# Shaping a nanobody against a putative quinol monooxygenase

An arginine sits on a helix of this target, offering a positive charge at its tip and a greasy stem beneath. The protein is a putative quinol monooxygenase from Microbacteriaceae, possibly just one domain of it, and the binder is a nanobody. Nothing here has been made or tested in a lab, so structures and outcomes alike are computed.

Target sequence: MTYLLINKLTTQPGKRDEVTQILLTSGAAFDDQEACLMSLVSHDTNEDDVVWVQDVWTDRAAHERAMADPRMQEYVRAAIPLLAGMPEQHEIVVAGGKIPFDLG

Starting nanobody: DVQLQESGGGSVQAGGSLTLSCTASGLIGNKYDMGWYRQAPGKERELIATIYPDGTARYKDSVQGRFIITRDNTGDNTKSTVTLQMNRLKPEDTAVYYCNTVRVSRFQFTWGQGTRVTVSS

Folding the sequences together gives this model.
């Protein structure tokens, strides 16, 4: 199955750019991950302290393996003190659409 | 599911000490970062201390040298107790204190219900 993982992150005041840089750097460290079909880091248009992360993965196990990588764990641990609360998280199955990848 | 139970909050005069305790149950292995957040009235919730499975501790600058986080795992790794020793308390430390766990490999966060600490001058 193809999964879309949506994370809404609220940052401490003034920390959005620093969190964004961590997220972009960690995503680039996994650019050769065949199981990650797309990764987007986006700024909310209305809230200066909100970052959205949207990832598309070929399966949950691939995502769990990527998150277990010690390099990724270091990036996540660096980001956590910059957050202002619990991330809002959603995991949904891609049913189709106009997409830049094939569904399996 | 991870379940958290906090204790140790209360009122104390400035310069005093308090010890907060949190027991996490329902853990799967020794894979959880544990820590304490606090939220002062009208402020955002902030991480003040964290302790990793290997015992490494990290602190926010405002509490460094005054607060000590320690951790005691059970032998079966299904429970863990984290303790926050708070010394030289200031009125600015008045807040609701939340225990938390993070399983980084699953990006999974759990917070407790909070325990109130009041520091009077």
């Amino acid at each position: 199955m193809t999964y879309l993982l949506i994370n809404k992150l609220t940052t401490q005041p003034g920390k959005r750019d620093e969190v964004t840089q961590i997220l972009l750097t960690s995503g680039a460290a996994f650019d050769d991950q065949e199981a990650c079909l797309m990764s987007l880091v986006s700024h909310d248009t209305n809230e200066d302290d909100v970052v959205w992360v949207q990832d598309v993965w070929t399966d949950r196990a691939a995502h769990e393996r990527a998150m277990a990588d010690p390099r990724m764990q270091e990036y996540v641990r660096a980001a956590i003190p910059l957050l202002a609360g619990m991330p809002e998280q959603h995991e949904i199955v891609v049913a189709g659409g106009k997409i830049p990848f094939d569904l399996g | 599911d991870v379940q958290l139970q906090e204790s140790g909050g209360g009122s104390v005069q400035a310069g005093g000490s308090l010890t907060l305790s949190c027991t996490a149950s329902g853990l799967i292995g020794n894979k959880y970062d544990m820590g304490w957040y606090r939220q002062a009235p009208g402020k955002e919730r902030e991480l003040i201390a964290t302790i990793y499975p290997d015992g490494t501790a990290r602190y926010k600058d405002s509490v460094q040298g005054r607060f000590i986080i320690t951790r005691d795992n059970t032998g079966d790794n299904t429970k863990s107790t984290v303790t926050l020793q708070m010394n030289r308390l200031k009125p600015e430390d008045t807040a609701v204190y939340y225990c938390n766990t993070v399983r980084v490999s699953r990006f999974q966060f759990t917070w407790g219900q909070g325990t109130r600490v009041t520091v009077s001058s």

Numbering runs sequentially along each chain, not by an antibody scheme. The arginine is target Arg77, initially paired with binder Asp33. The nanobody's CDR3 loop covers a neighboring hydrophobic patch, while its framework reaches nearby target loops. Each round mutates the incumbent, the best nanobody so far, and is judged against it.

## Round 1: Tyr52→Leu, Phe109→Leu

Tyr52 in CDR2 lies against target Arg77, and Phe109 in CDR3 against target Ile80 and Pro87. What happens when both become leucine?

Prediction: The modelled interaction gets stronger, and this becomes the incumbent. Leu52 keeps Arg77, while Leu109 keeps Ile80 and trades Pro87 for Gly85 and Met86. Binder Arg58 gains a salt bridge to target Glu74, and binder Arg45 a hydrogen bond to the backbone of target Leu83, though some packing elsewhere is lost. Smaller side chains may let the nanobody settle differently, but neither can take sole credit.

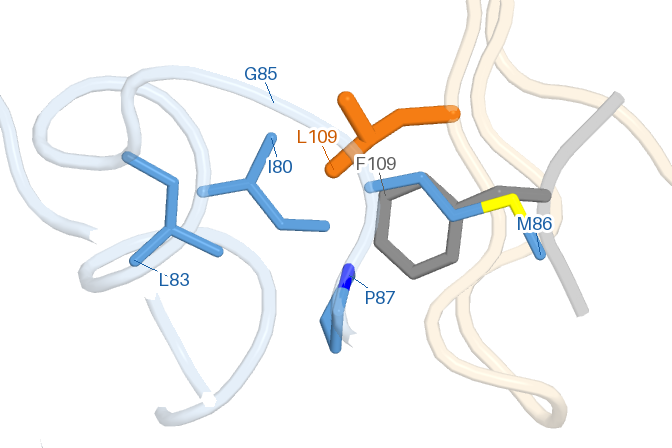
Phe109→Leu beside Ile80, Gly85, Met86 and Pro87, with the old side chain gray, the new one orange and target residues blue. Here and below, any dashes link polar atoms that lie close in one sampled model; only those that persist from model to model count as bonds in the text.

## Round 2: Val104→Pro, Ser105→Ala

In CDR3, Val104 rests on target Gln73, Val76 and Arg77, while Ser105 grazes target Met67 and Gln73. How do proline and alanine fare?

Prediction: Binding is predicted to be much weaker, with no reliable placement on the target. Proline restricts the backbone and might disfavor the loop's bound shape in this sequence, but no contacts are available to check that.

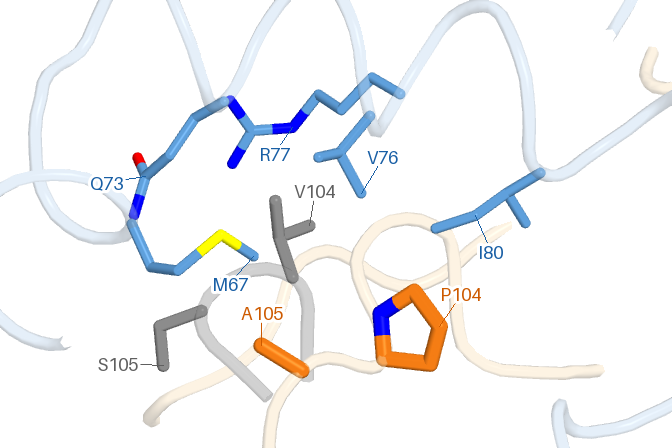
Val104→Pro and Ser105→Ala laid onto the earlier design's pose, near Met67, Gln73, Val76 and Arg77.

## Round 3: Gly29→Ser, Ser105→Phe, Gln108→Glu, Leu109→Phe

Gly29 in CDR1 has no lasting target contact, and Ser105 only a marginal one. Gln108 touches target Met86, and Leu109 covers target Ile80, Gly85 and Met86. What do added bulk and a negative charge bring?

Prediction: The set is predicted to impair binding severely, leaving the docking uncertain. The starting design accommodated Phe109, so that ring alone is an unlikely explanation.

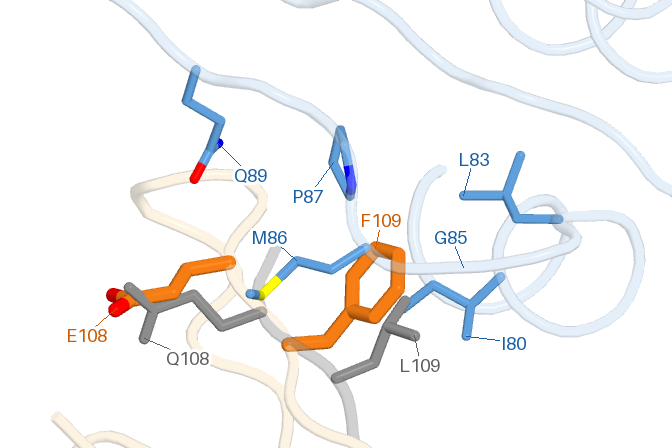
Leu109→Phe and Gln108→Glu near target Ile80, Met86, Pro87 and Gln89.

## Round 4: Ser105→Gly, Leu109→Val

Ser105 skims the target, while Leu109 sits on its hydrophobic patch at Ile80 and Met86. What if both shrink?

Prediction: Predicted binding is far weaker, and no convincing arrangement emerges. Valine may fall short of the patch, or glycine may loosen the loop.

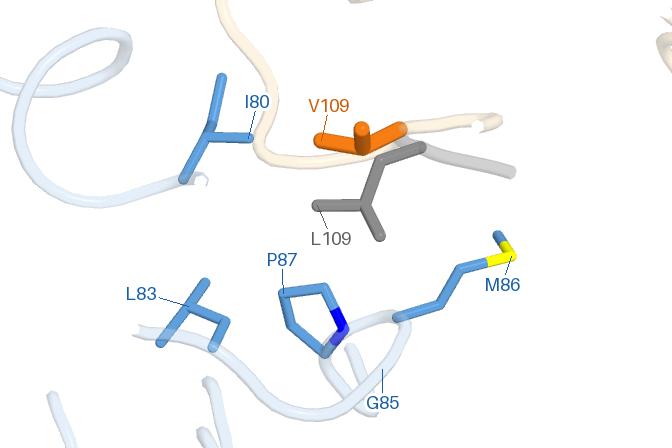
Leu109→Val beside target Ile80, Gly85, Met86 and Pro87.

## Round 5: Ile28→Thr, Arg103→Asn, Val104→Pro, Ser105→Ala

Neither Ile28 in CDR1 nor Arg103 in CDR3 touches the target consistently. Val104 and Ser105 face the target around Gln73. What happens when round 2's pair comes with these extra mutations?

Prediction: The combination is predicted to improve binding, and all four mutations carry forward. Pro104 and Ala105 touch the same residues as their predecessors, and Thr28 and Asn103 make no steady contact. The contrast with round 2 must involve Thr28, Asn103 or both. An effect on loop shape is plausible, but the contacts do not explain the gain.

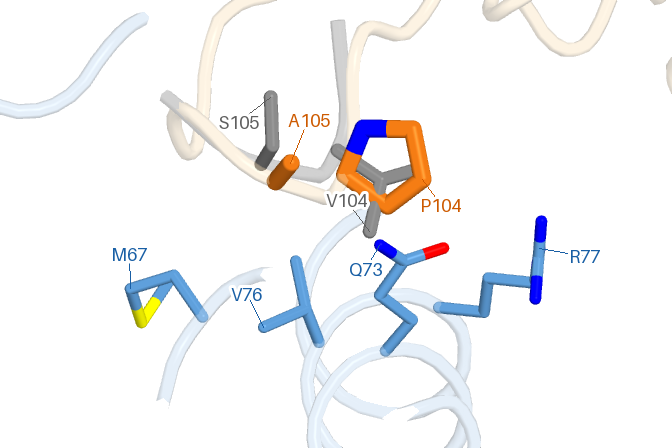
Val104→Pro and Ser105→Ala beside target Met67, Gln73, Val76 and Arg77.

## Round 6: Asp33→Tyr

Asp33 in CDR1 both leans on target Arg77 and forms a salt bridge with it. Can an aromatic ring take over?

Prediction: This single mutation is predicted to be very harmful, and the nanobody has no dependable position. Tyrosine can stack on arginine, but it removes the complementary charge and needs more room. Either could account for the loss.

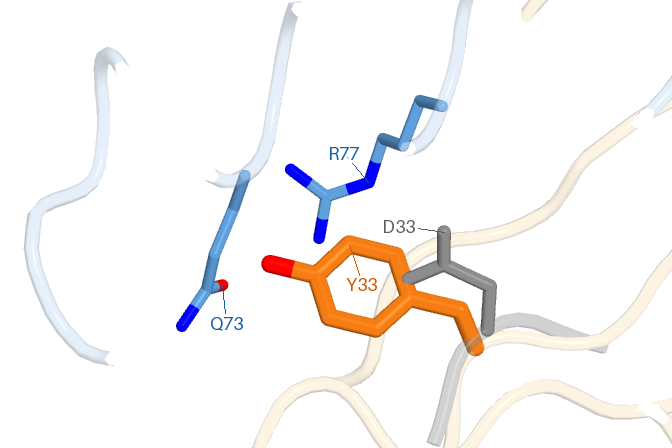
Asp33→Tyr laid onto the earlier design's pose, near target Gln73 and Arg77.

## Round 7: Met34→Leu

Met34 follows Asp33 in CDR1 and has no persistent contact with the target. Does swapping it for another hydrophobic residue matter?

Prediction: Predicted binding is stronger, making this the new incumbent. Leu34 also stays off the target. In the framework, binder Glu44 picks up target Pro13, while binder Tyr37 lets go of target Pro81. Position 34 usually points into a nanobody's core, so the benefit may come from internal packing.

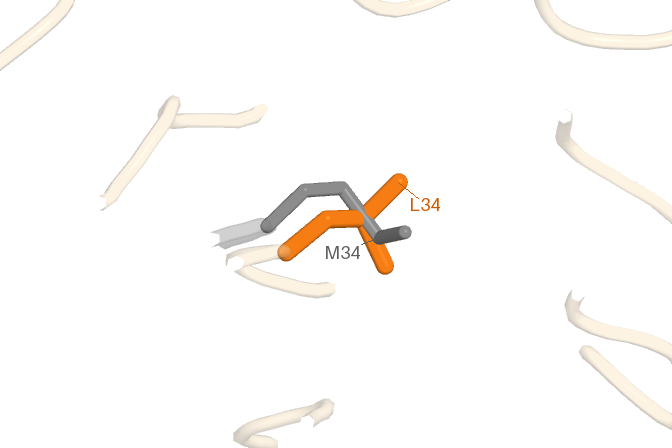
Met34→Leu, with no target residue close enough to be drawn.

## Round 8: Arg58→His, Pro104→Met, Arg106→Gln, Gln108→Ile

Arg58 in CDR2 pairs with target Glu74. Arg106 in CDR3 pairs with target Glu91 and makes a backbone hydrogen bond to target Gln89. Each also lies near a like charge, target Arg77 and Arg60 respectively. Pro104 rests on the Arg77 helix, and Gln108 brushes Gln89. How does a less charged surface do?

Prediction: The modelled interaction gets much weaker. His58 loses steady contact, Gln106 only grazes Gln89, and binder Phe107 slips off target Leu9 and Leu83. Met104 retains proline's partners, and Ile108 reaches target Met86. The lost salt bridges probably outweigh any relief from repulsion, though neither is tested alone.

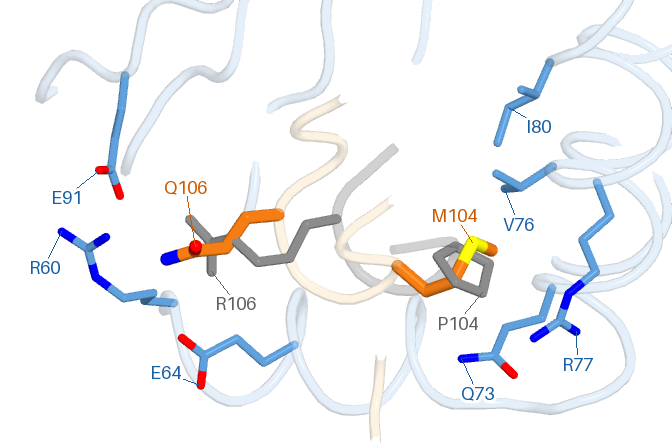
Pro104→Met and Arg106→Gln among target Arg60, Gln73, Val76, Arg77 and Glu91.

## Round 9: Leu52→Tyr, Phe107→Ile

Leu52 touches target Arg77. Phe107 in CDR3 nestles among target Leu9, Val76, Ile80, Leu83 and Pro87. What if position 52 regains its ring while position 107 gives one up?

Prediction: The pair is predicted to diminish binding greatly. Ile107 reaches only target Met67 and Pro87, suggesting that it underfills the hydrophobic pocket. Tyr52 still meets Arg77, but the salt bridge from binder Arg58 to target Glu74 disappears, so both mutations may contribute.

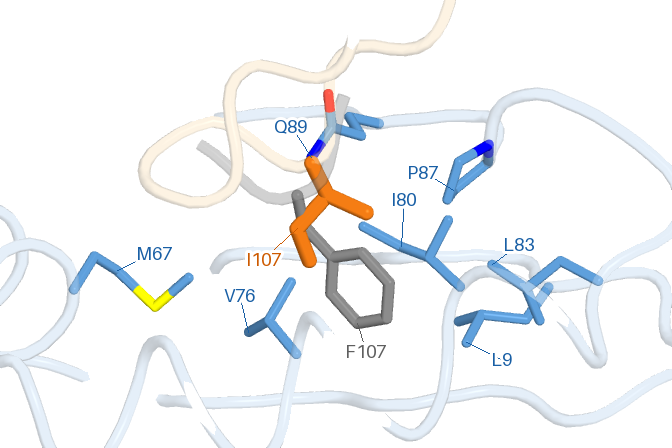
Phe107→Ile among target Leu9, Met67, Val76, Ile80, Leu83 and Pro87.

## Round 10: Asp33→Glu, Phe107→Tyr

Asp33 pairs with target Arg77, and Phe107 occupies the hydrophobic pocket. How do two conservative substitutions fare?

Prediction: Predicted binding is much weaker, with no trustworthy pose. Glutamate keeps the charge but may be too long, and tyrosine may push a hydroxyl into greasy surroundings. Either or both could be responsible.

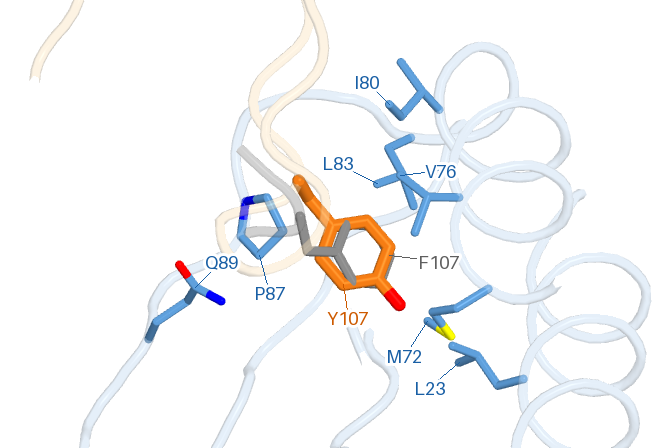
Phe107→Tyr near target Val76, Ile80, Leu83 and Pro87.

## Round 11: Arg58→Phe, Ala105→Leu, Arg106→Ser, Phe107→Tyr

Arg58 and Arg106 form salt bridges to target Glu74 and Glu91. Ala105 skims target Met67 and Gln73, and Phe107 fills the pocket. What does this mix of neutral replacements do?

Prediction: It is predicted to impair binding heavily, and the complex cannot be placed with confidence. Removing both arginines echoes round 8, although the tyrosine and leucine are also suspects.

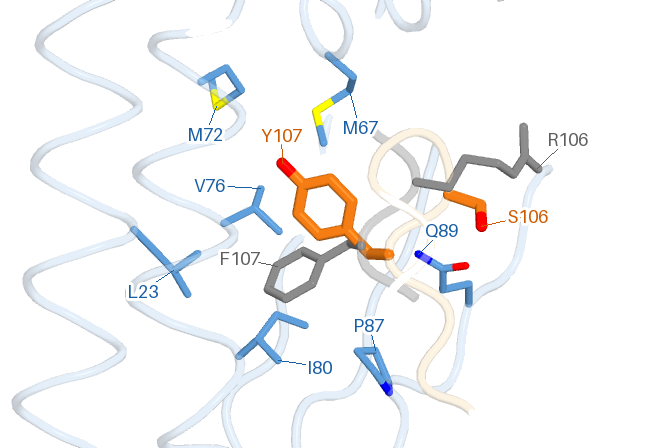
Phe107→Tyr and Arg106→Ser laid onto the earlier design's pose, near target Met67, Val76, Ile80, Pro87 and Gln89.

## Round 12: Val102→Trp, Ala105→Arg

Val102 in CDR3 presses against target Ile80, while Ala105 lightly touches target Met67 and Gln73. What do much larger side chains achieve?

Prediction: The modelled interaction gets far weaker, without a well-defined binding position. Crowding is a reasonable guess, since both small residues already reach the target.

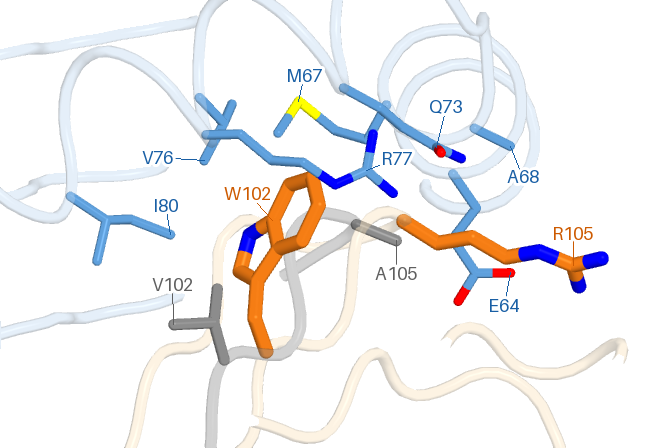
Val102→Trp and Ala105→Arg near target Met67, Gln73, Arg77 and Ile80.

## Round 13: Asp33→Phe, Leu52→Asp, Ala105→Leu, Phe107→Tyr

Asp33 and Leu52 both meet target Arg77, Ala105 sits by target Met67, and Phe107 is in the pocket. What if the acid moves to position 52 while the other three grow?

Prediction: These mutations are predicted to be very harmful, and the nanobody docks differently. Phe33 lies on target Val76, Arg77 and Ile80, but Asp52 finds no steady partner. Leu105 reaches target Leu23, Tyr75, Val76 and Ala79, while Tyr107 moves to target Leu5, Gln89 and Glu91. The new packing apparently cannot replace the original salt bridge and pocket fit.

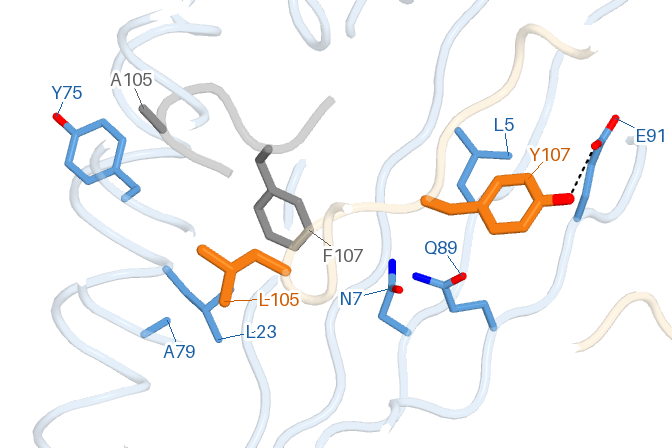
Phe107→Tyr and Ala105→Leu, with the old binder laid onto the new pose, near target Leu5, Leu23, Tyr75, Gln89 and Glu91.

## Round 14: Leu52→Phe

Leu52 sits against target Arg77. How does phenylalanine compare, with nothing else changed?

Prediction: Predicted binding is weaker, though the drop is less severe than in round 13. Phe52 still touches Arg77. Binder Tyr37 regains target Pro81, and binder Glu44 leaves target Pro13. The ring may nudge the nanobody out of place, consistent with the tyrosine results in rounds 1 and 9.

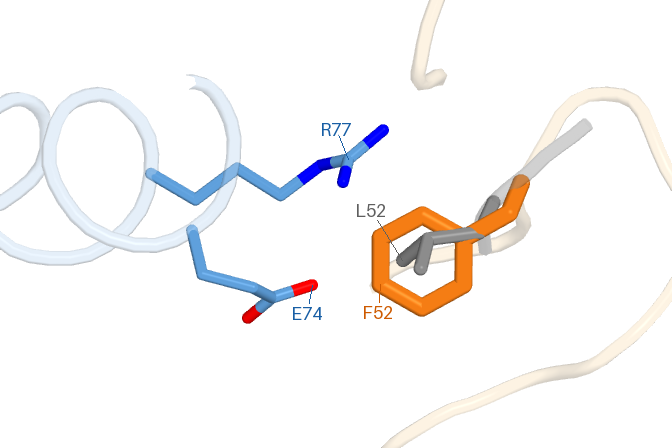
Leu52→Phe beside target Glu74 and Arg77.

## Round 15: Ala105→Phe, Leu109→Ala

Ala105 makes only glancing contact, whereas Leu109 rests on target Ile80 and Met86. What comes of shifting bulk from one to the other?

Prediction: The exchange is predicted to diminish binding sharply, and the pose changes. Phe105 lands among target Leu9, Leu23, Val76 and Ala79, while Ala109 loses steady contact. The new ring may compete for the pocket that binder Phe107 occupies in the incumbent.

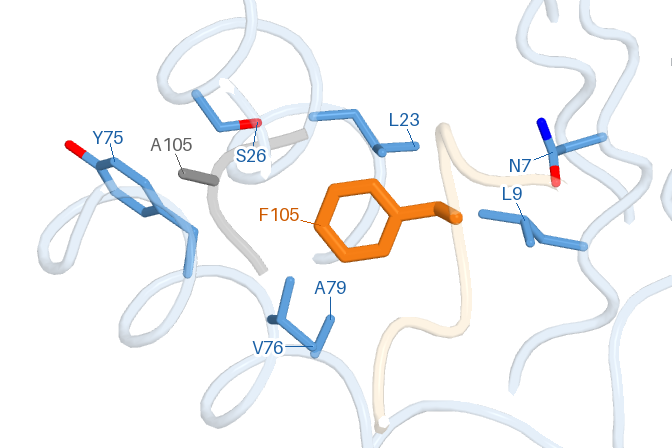
Ala105→Phe, with the old binder laid onto the new pose, near target Leu9, Leu23, Val76 and Ala79.

## Round 16: Leu109→Arg

Leu109 covers target Ile80 and Met86. How does a long, charged side chain do here?

Prediction: The modelled interaction gets much weaker. Arg109 still lies against Ile80 and hydrogen bonds to its backbone, but gives up Met86. Backbone hydrogen bonds from binder Arg45 to target Gln12 and from binder Arg106 to target Gln89 also vanish. A charge seems to suit this nonpolar patch poorly, with effects that spread across the interface.

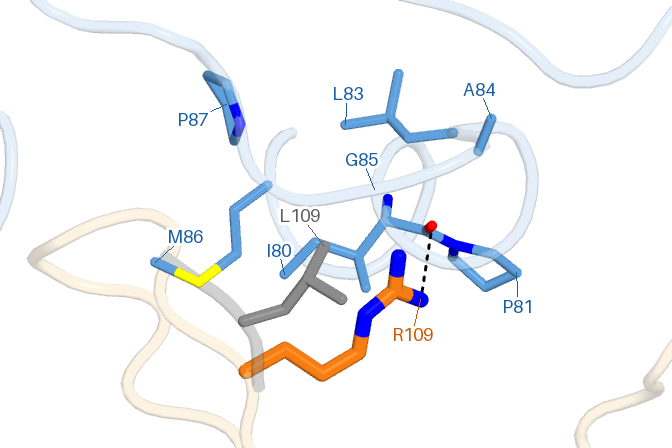
Leu109→Arg beside target Ile80, Pro81, Gly85 and Met86.

## Round 17: Val102→Tyr, Pro104→Asn, Phe107→Trp, Gln108→Gly

Val102 touches target Ile80, Pro104 rests on the Arg77 helix, Phe107 holds the pocket, and Gln108 grazes target Gln89. What do bigger aromatics and a more flexible backbone offer?

Prediction: Predicted binding is far weaker, and no credible pose is found. Overpacking and a loosened loop are both plausible, and cannot be separated here.

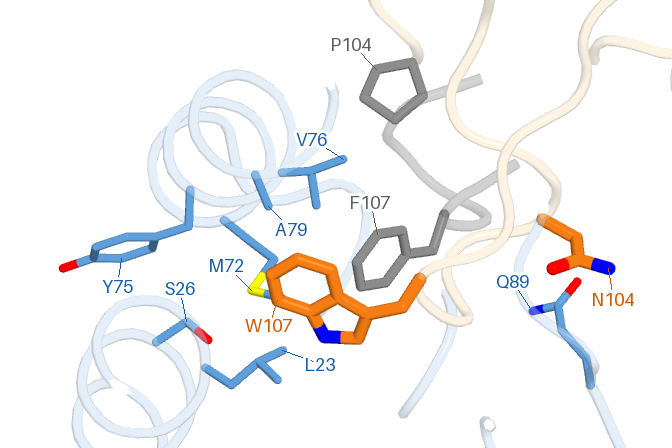
Phe107→Trp and Pro104→Asn near target Leu23, Tyr75, Val76, Ala79 and Gln89.

## What this target wants

The best design comes from round 7 and carries Ile28→Thr, Met34→Leu, Tyr52→Leu, Arg103→Asn, Val104→Pro, Ser105→Ala and Phe109→Leu. Its predicted binding is much stronger than the starting nanobody's, although the modelled interface is only moderately certain.

Final nanobody: DVQLQESGGGSVQAGGSLTLSCTASGLTGNKYDLGWYRQAPGKERELIATILPDGTARYKDSVQGRFIITRDNTGDNTKSTVTLQMNRLKPEDTAVYYCNTVNPARFQLTWGQGTRVTVSS

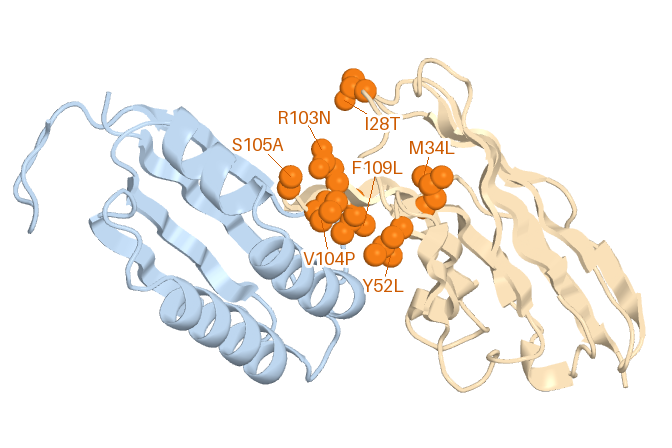
The final complex, with the target pale blue, the binder pale orange and side chains that differ from the start as orange spheres.

The predictions favor a snug hydrophobic center. Binder Phe107 fills the pocket formed by target Leu9, Val76, Ile80, Leu83 and Pro87, supported by Val102 and Leu109 on target Ile80 and Pro104 on the same helix. Every replacement of Phe107 fares poorly, though always alongside other mutations.

Around that center, they favor matched charges: binder Asp33 with target Arg77, binder Arg58 with target Glu74, and binder Arg106 with target Glu91. Leucine is preferred at binder position 52, against Arg77, and at position 34, away from the target. Framework residues Glu44, Arg45, Leu47 and Trp111 complete the rim.

The predictions argue most directly against tyrosine at binder position 33, phenylalanine at 52 and arginine at 109. Combined mutations also caution against bulk at 102 or 105 and against removing both salt-bridging arginines. Finally, the Pro104 and Ala105 pair is favored only in the company of Thr28 and Asn103, so those four are best kept together.